Designing a minibinder against a protein-tyrosine-phosphatase

The target was a protein-tyrosine-phosphatase from Flavobacteriales: MKRILVVCLGNICRSPIGEGLLKYHATKNDLQIHVESAGTSGWHQGEKADPRSIEVMRGHGHNITNQRSRVLVASDLHTFDYILVMDSQNLIDVNGIGAGTARVERFVNGQDVPDPYHGGAAGFEQVYSMIDDAARKWVKTWSKT

The starting binder was: RKTKVEKVIDKMPRKTAYQMRYILYAYDNPELYSKKQRKKYKKLAKELKKEFNKALKEYEKEQ

Predicted structure:
């Protein structure tokens, strides 16, 4: 059973969507995976996902209200098979923690998922769409192995 | 298109710039956040004010 950690800066906007969509697509394809999410910053420790992320997920039929933000820790680099980061700066931050056994890659191949800091519904829909497409591809890849 | 405030925030360190953007959104949309969250954000905004003003001075020197 593959163990996946989805990472962004705060673990409230982008990585909660990634966690939820990986779980959804894995279940839909009868793939057993373990998925968590974390932030490179602990500023939101213990908080729910951002209300805008909760709403965009709800609008697409998903419920992420049970998620709670946590900071990424050094042991995560050894306990997960994949650490999937939202942007290049997240990649730098994770690699800066130290060496581990996890594969550290961007969630969306070849692209950064933008921080939707303007907070408009269109920005969160764009982020949802990018993450949903990438989550389908990851689950398809893992289902072949 | 970026506002002046957004351009100023871009000169702050990445993690504090993130915090400032998040706090500003919460100020503009207080109904989305709990009283506990808004109190936390008000306290952090005071702590970041000095760093924001430093970034503002730097931005204005470049104009």
């Amino acid at each position: 059973m593959k163990r996946i950690l989805v990472v962004c800066l705060g673990n409230i906007c982008r990585s909660p969507i990634g966690e939820g969509l990986l779980k959804y697509h894995a279940t839909k394809n009868d793939l057993q995976i373990h998925v968590e999410s974390a932030g490179t910053s602990g500023w939101h420790q213990g908080e729910k996902a951002d209300p805008r992320s909760i709403e965009v997920m709800r609008g697409h039929g998903h419920n992420i209200t049970n998620q709670r933000s946590r900071v990424l820790v050094a042991s995560d680099l050894h306990t997960f098979d994949y650490i999937l980061v939202m942007d290049s700066q997240n990649l730098i931050d994770v690699n800066g923690i130290g060496a581990g056994t996890a594969r550290v890659e961007r969630f969306v191949n070849g692209q950064d998922v933008p921080d939707p800091y303007h907070g408009g519904a269109a920005g969160f829909e764009q982020v949802y769409s990018m993450i949903d497409d990438a989550a389908r591809k990851w689950v398809k890849t893992w289902s072949k192995t | 298109r970026k506002t002046k405030v957004e351009k100023v925030i871009d000169k702050m360190p990445r993690k504090t710039a993130y915090q400032m953007r998040y706090i500003l959104y919460a100020y503009d949309n207080p109904e989305l956040y709990s009283k506990k969250q808004r109190k936390k954000y008000k306290k952090l905004a005071k702590e970041l004010k000095k760093e924001f003003n430093k970034a503002l001075k730097e931005y204005e020197k470049e104009q």

All structures and outcomes here were computed rather than measured, with each effect judged by comparing predicted interfaces.

The first variant, Q37→R in the binder's third helix, was expected to enhance affinity greatly. Glutamine had only grazed target E47, whereas arginine formed a salt bridge with it and hydrogen-bonded to the backbone of target A49. A long, positive side chain apparently suited this acidic spot on the target's loop. This variant became the template, the design on which further swaps were made.

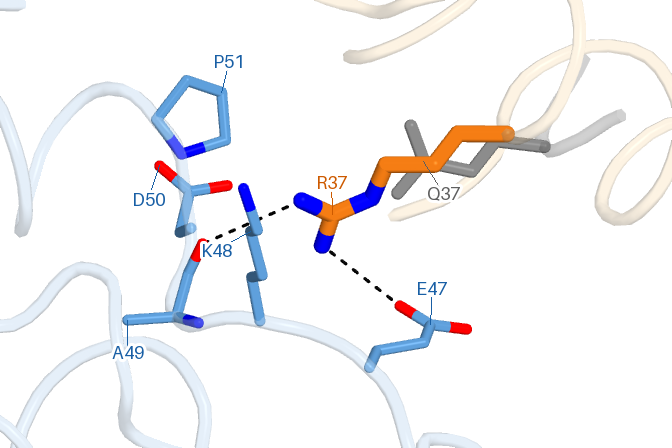
Binder swap Q37→R near target E47 and A49, with the old side chain gray, the new one orange and target residues blue. Each close-up shows one of several predicted models, with close polar atoms joined by dashes; only those that persist from model to model count as bonds in the text.

Y25→D, in the second helix, was predicted to be severely damaging. Tyrosine had rested against target R52 and hydrogen-bonded to it. Aspartate can pair with arginine in principle, but this variant could not be placed reliably on the target. Perhaps the ring's reach and surface mattered more than an opposite charge.

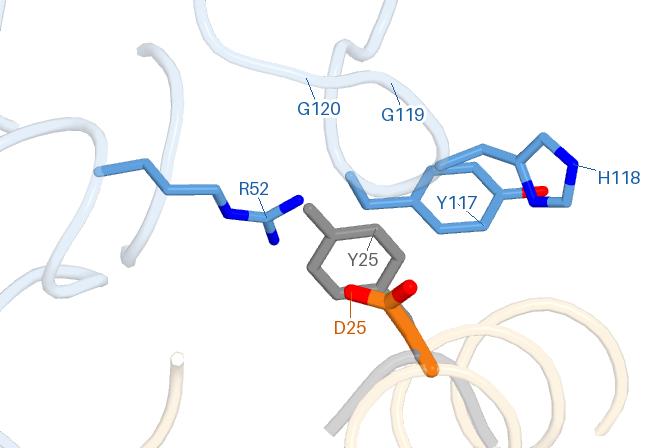
Y25→D overlaid on the template's pose, near target R52, Y117 and H118.

Together, K15→Y in the second helix and L32→F in the following loop were expected to reduce affinity sharply. Y15 still touched target L9 and gained a hydrogen bond to target S41, but it gave up lysine's bond to the backbone of target T40 and its salt bridge with target D93. Position 32 shifted its contact from target R52 to P51. The lost lysine contacts were a plausible cause, although neither swap was tested alone.

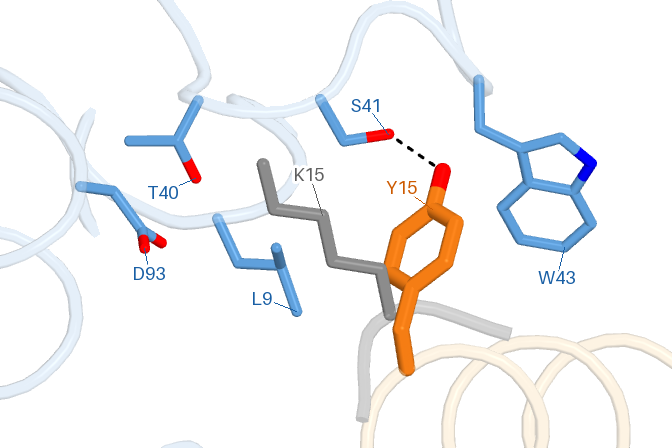
K15→Y beside target L9, T40, S41 and D93.

For R37→I, the prediction was reduced affinity. Isoleucine lay against target E47 but could supply neither the salt bridge nor the hydrogen bond to target A49. Nonpolar contact seemed a poor substitute for charge here, and R37 stayed.

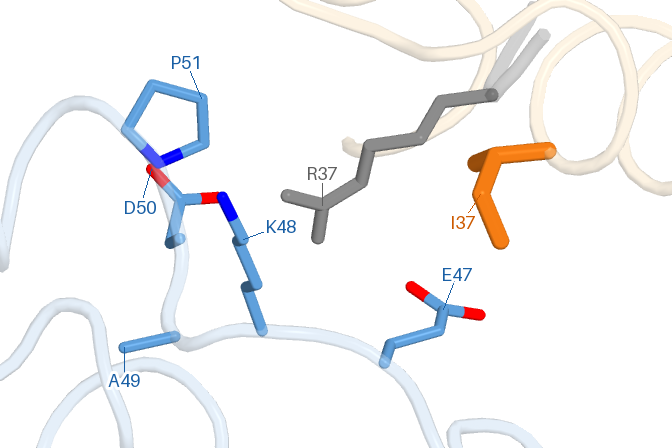
R37→I alongside the target loop from E47 to P51.

L44→T, in the third helix, was predicted to be advantageous. Leucine had simply packed against target W43, while threonine kept that contact and added a hydrogen bond. Tryptophan is largely nonpolar but can also hydrogen-bond, which may explain why a small side chain bearing both a methyl and a hydroxyl suited it. Binder Y18 also gained contacts with target W43 and H44. The template now carried R37 and T44.

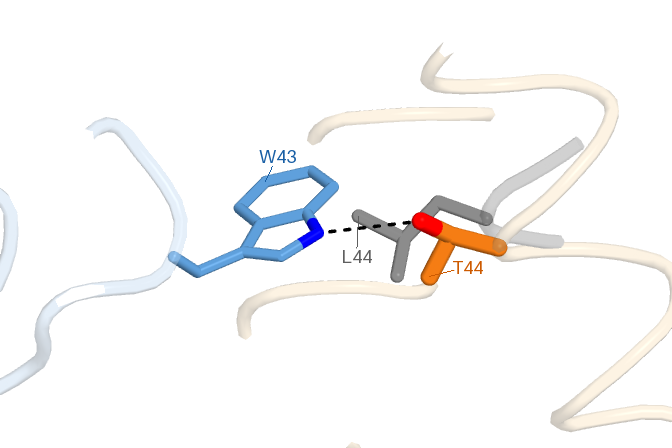
L44→T next to target W43.

Combining Y33→W in the loop with T44→F was predicted to be highly damaging. Y33 had hydrogen-bonded to target D50 and leaned on target P51, and T44 had bonded to target W43. Both swaps removed a hydroxyl and added bulk, but no trustworthy model of the complex emerged, and their effects could not be separated.

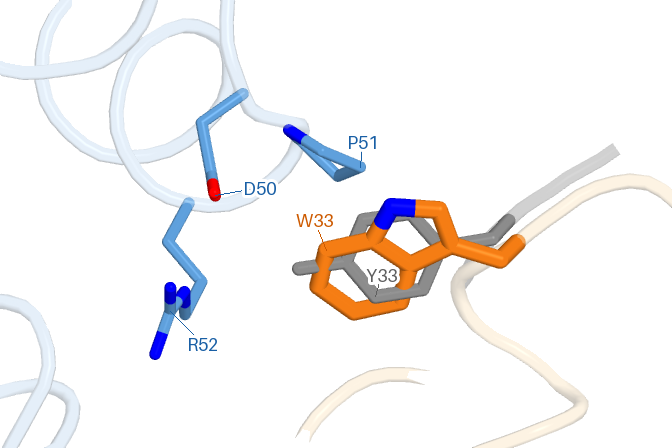
Y33→W with target D50, P51 and R52.

K15→R was predicted to be tolerated, leaving affinity about unchanged. Arginine lost lysine's contact with target L9 but preserved the hydrogen bond to the backbone of target T40, suggesting that either long, positive donor could serve. The template retained K15.

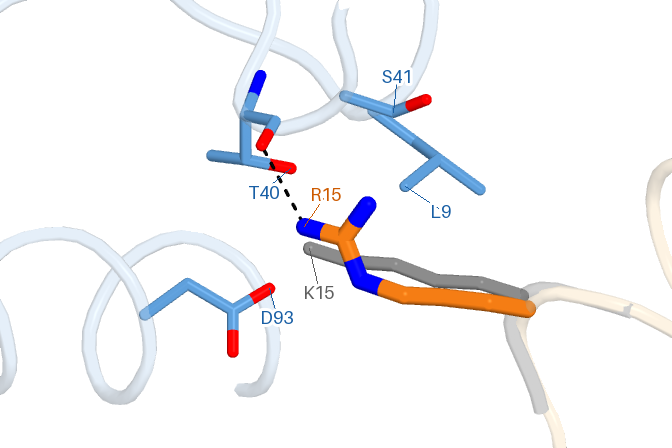
K15→R near target L9, T40, S41 and D93.

The pair E6→K and Y22→S was expected to reduce affinity. Position 6, in the first helix, went from no stable contact to a glancing one with target Y117. In the second helix, Y22 had fitted among target I12, W43, H44, D50 and Y117 and hydrogen-bonded to D50, whereas serine reached only W43. Removing this well-surrounded ring was the likelier cause, though the pair did not prove it.

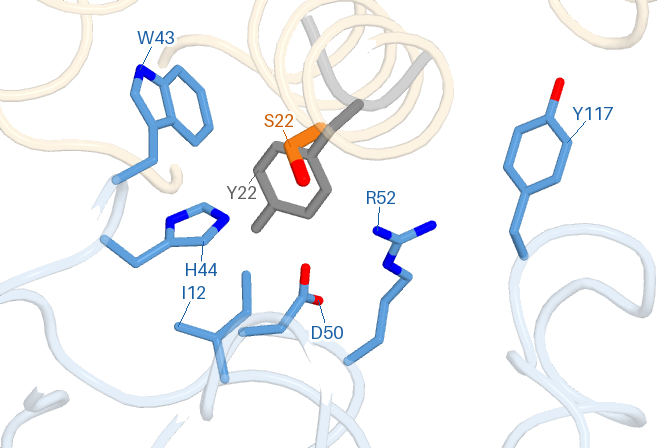
Y22→S among target I12, W43, H44, D50 and Y117.

Y33→N was predicted to be damaging. Asparagine kept neither tyrosine's hydrogen bond to target D50 nor its contact with target P51, and binder Y22 lost its own bond to D50. Although polar, asparagine was probably too short to span the gap.

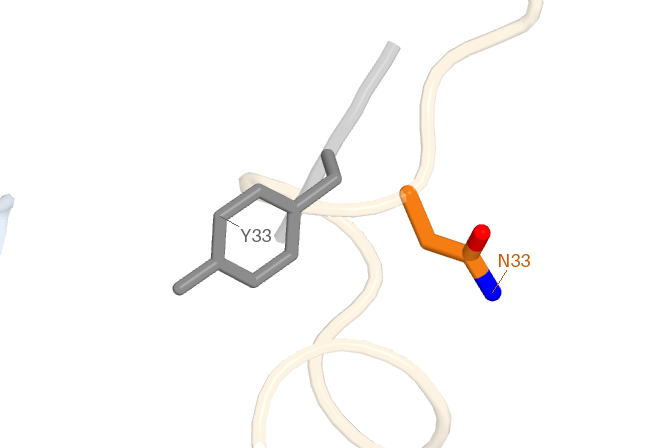
Y33→N with the earlier binder overlaid on the variant's pose and no target residue near enough to draw.

R14→H in the second helix, made with E58→K in the third, was expected to enhance affinity. Histidine preserved arginine's packing against target Q89 and added a hydrogen bond to target D93. Position 58 had no lasting contact before or after. The new bond offered the more visible explanation, but the charge reversal might have acted at a distance, so neither swap could take sole credit. Both joined R37 and T44 in the template.

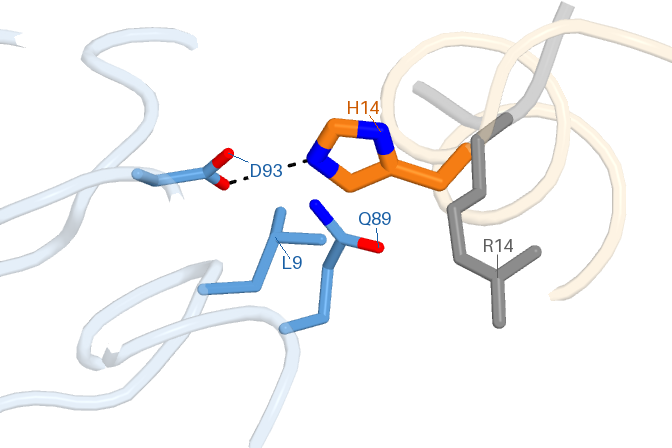
Binder swap R14→H near target L9, Q89 and D93.

Reduced affinity was expected from K40→V in the third helix. Lysine had done three jobs, packing against target W43, hydrogen-bonding to its backbone and forming a salt bridge with target E47. Valine did none of them, presumably because they called for a long chain with a charged tip.

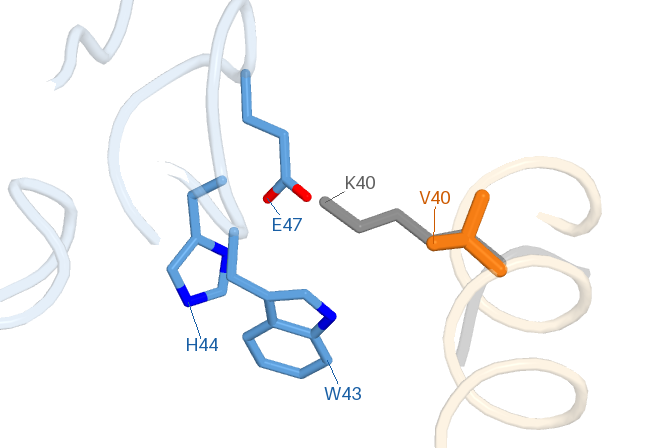
K40→V beside target W43, H44 and E47.

A variant with Y18→E and R21→Y, both in the second helix, was predicted to be very damaging. Y18 had touched target L9, G10, W43 and H44, with a hydrogen bond to H44. Glutamate touched target L9 and Y117 and brought its negative charge close to target D115. Y21 kept arginine's contact with target Y117 and added target H118. Lost packing and charge repulsion at position 18 looked unfavorable, but this variant could not apportion the blame.

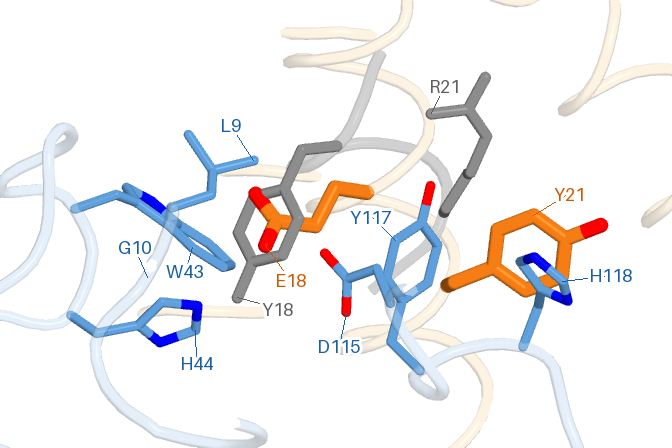
Y18→E and R21→Y with target L9, W43, H44, D115, Y117 and H118.

On its own, Y22→T was expected to reduce affinity. Like serine earlier, threonine touched only target W43, giving up target I12 and H44 and the hydrogen bond to target D50. A hydroxyl alone was apparently insufficient without the ring that filled the space and carried it to D50.

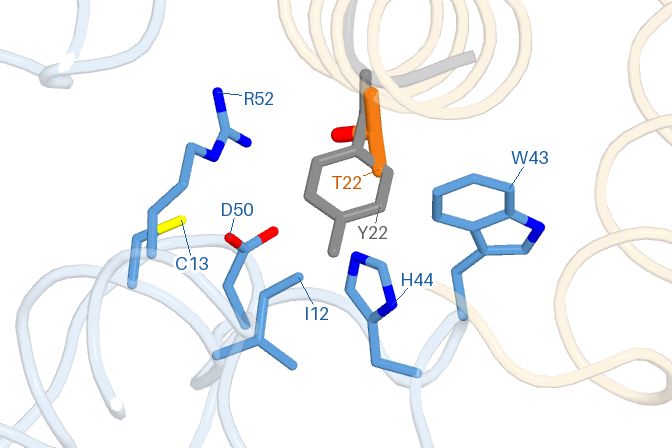
Y22→T among target I12, W43, H44 and D50.

When R21→Y accompanied Y22→T, affinity was expected to fall steeply. T22 again reached only target W43, and Y21 lay against target Y117 and H118. Binder H14 lost its contacts with target Q89 and D93, and binder K15 its bond to target T40, as in the other Y21 variant. Since Y22→T alone had cost less, R21→Y appeared to add harm in this setting, possibly by shifting the helix.

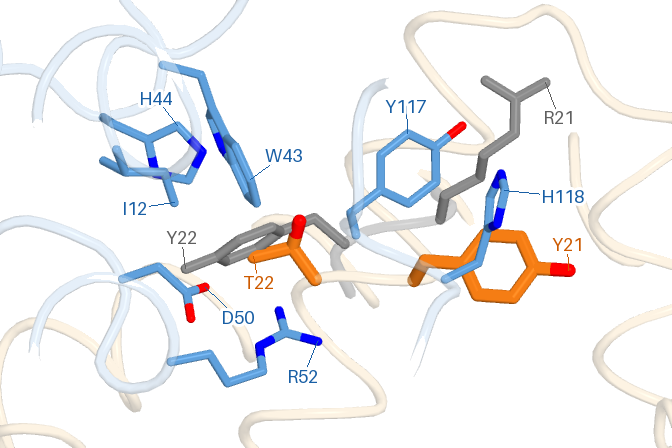
R21→Y and Y22→T near target W43, D50, Y117 and H118.

Y18→E by itself was predicted to be severely damaging. Of tyrosine's packing partners, glutamate retained only target L9, and it again sat near the like charge of target D115. Binder K15 and Y22 also lost their hydrogen bonds to target T40 and D50, respectively. This swap was thus enough for a large predicted loss without R21→Y, probably through both repulsion and lost packing.

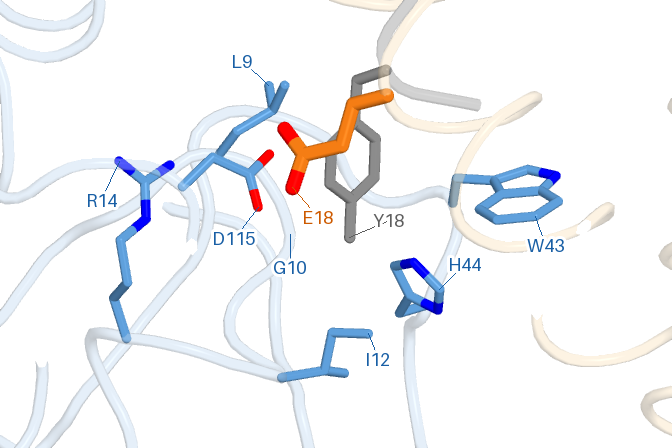
Y18→E surrounded by target L9, G10, W43, H44 and D115.

Y33→F was expected to reduce affinity. Only a hydroxyl was removed, yet the contact with target P51 disappeared along with the hydrogen bond to target D50. That bond may have been what held the ring against the target.

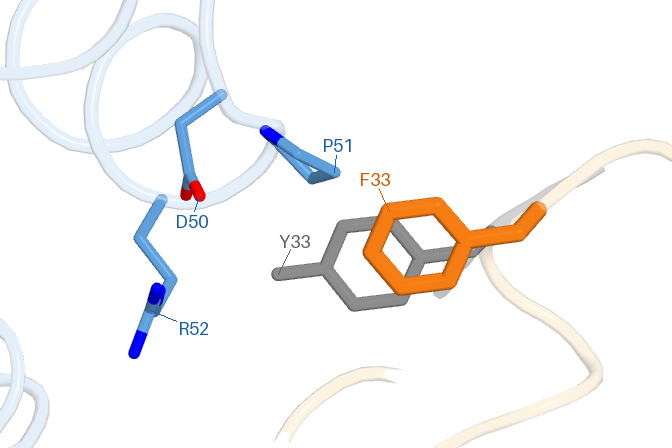
Y33→F near target D50, P51 and R52.

Y33→E was predicted to be strongly damaging. With glutamate replacing the tyrosine that had engaged target D50 and P51, no dependable binding arrangement was found. Repulsion from D50 was a reasonable guess, but there were no reliable contacts to confirm it.

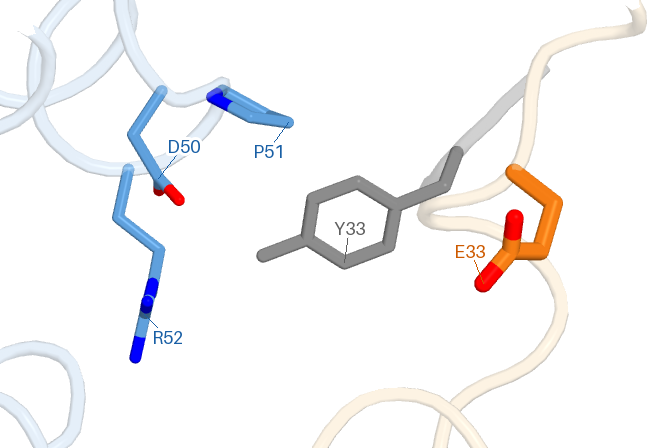
Y33→E overlaid on the template's pose, beside target D50, P51 and R52.

The best design overall carried R14→H, Q37→R, L44→T and E58→K. Its interface was modelled with confidence, and its predicted affinity was far above that of the starting binder.

Its sequence was: RKTKVEKVIDKMPHKTAYQMRYILYAYDNPELYSKKRRKKYKKTAKELKKEFNKALKKYEKEQ

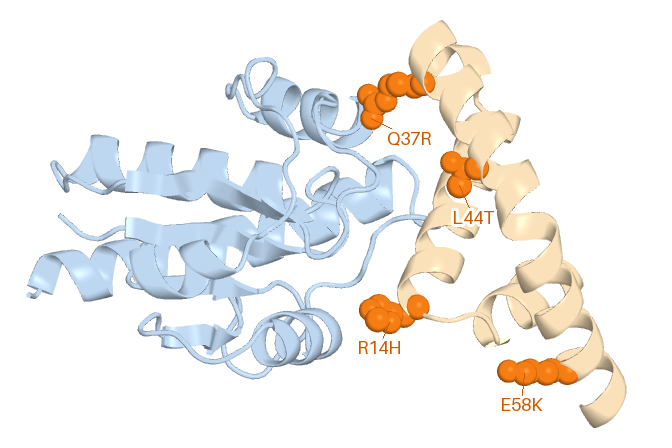
The whole final complex, with the target pale blue, the binder pale orange and the side chains that differ from the start as orange spheres.

The predictions favored a binder that presented tyrosines at positions 18, 22, 25 and 33. Y18 and Y22 nestled against target W43 and H44, Y22 and Y33 hydrogen-bonded to target D50, and Y25 lay against target R52. They also favored long, positive side chains at binder positions 37 and 40, facing target E47, and a small hydrogen-bonding one at 44, beside target W43. Binder Q19, I23 and Y41 completed the packing around that tryptophan but were never varied.

Elsewhere on the binder, the predictions accepted lysine or arginine at 15 as a donor to the backbone of target T40, favored keeping arginine at 21, and preferred histidine at 14 in combination with lysine at 58. They argued against acidic residues at 18, 25 and 33, small side chains at 22, short nonpolar ones at 37 and 40, and the loss of either the ring or the hydroxyl at 33.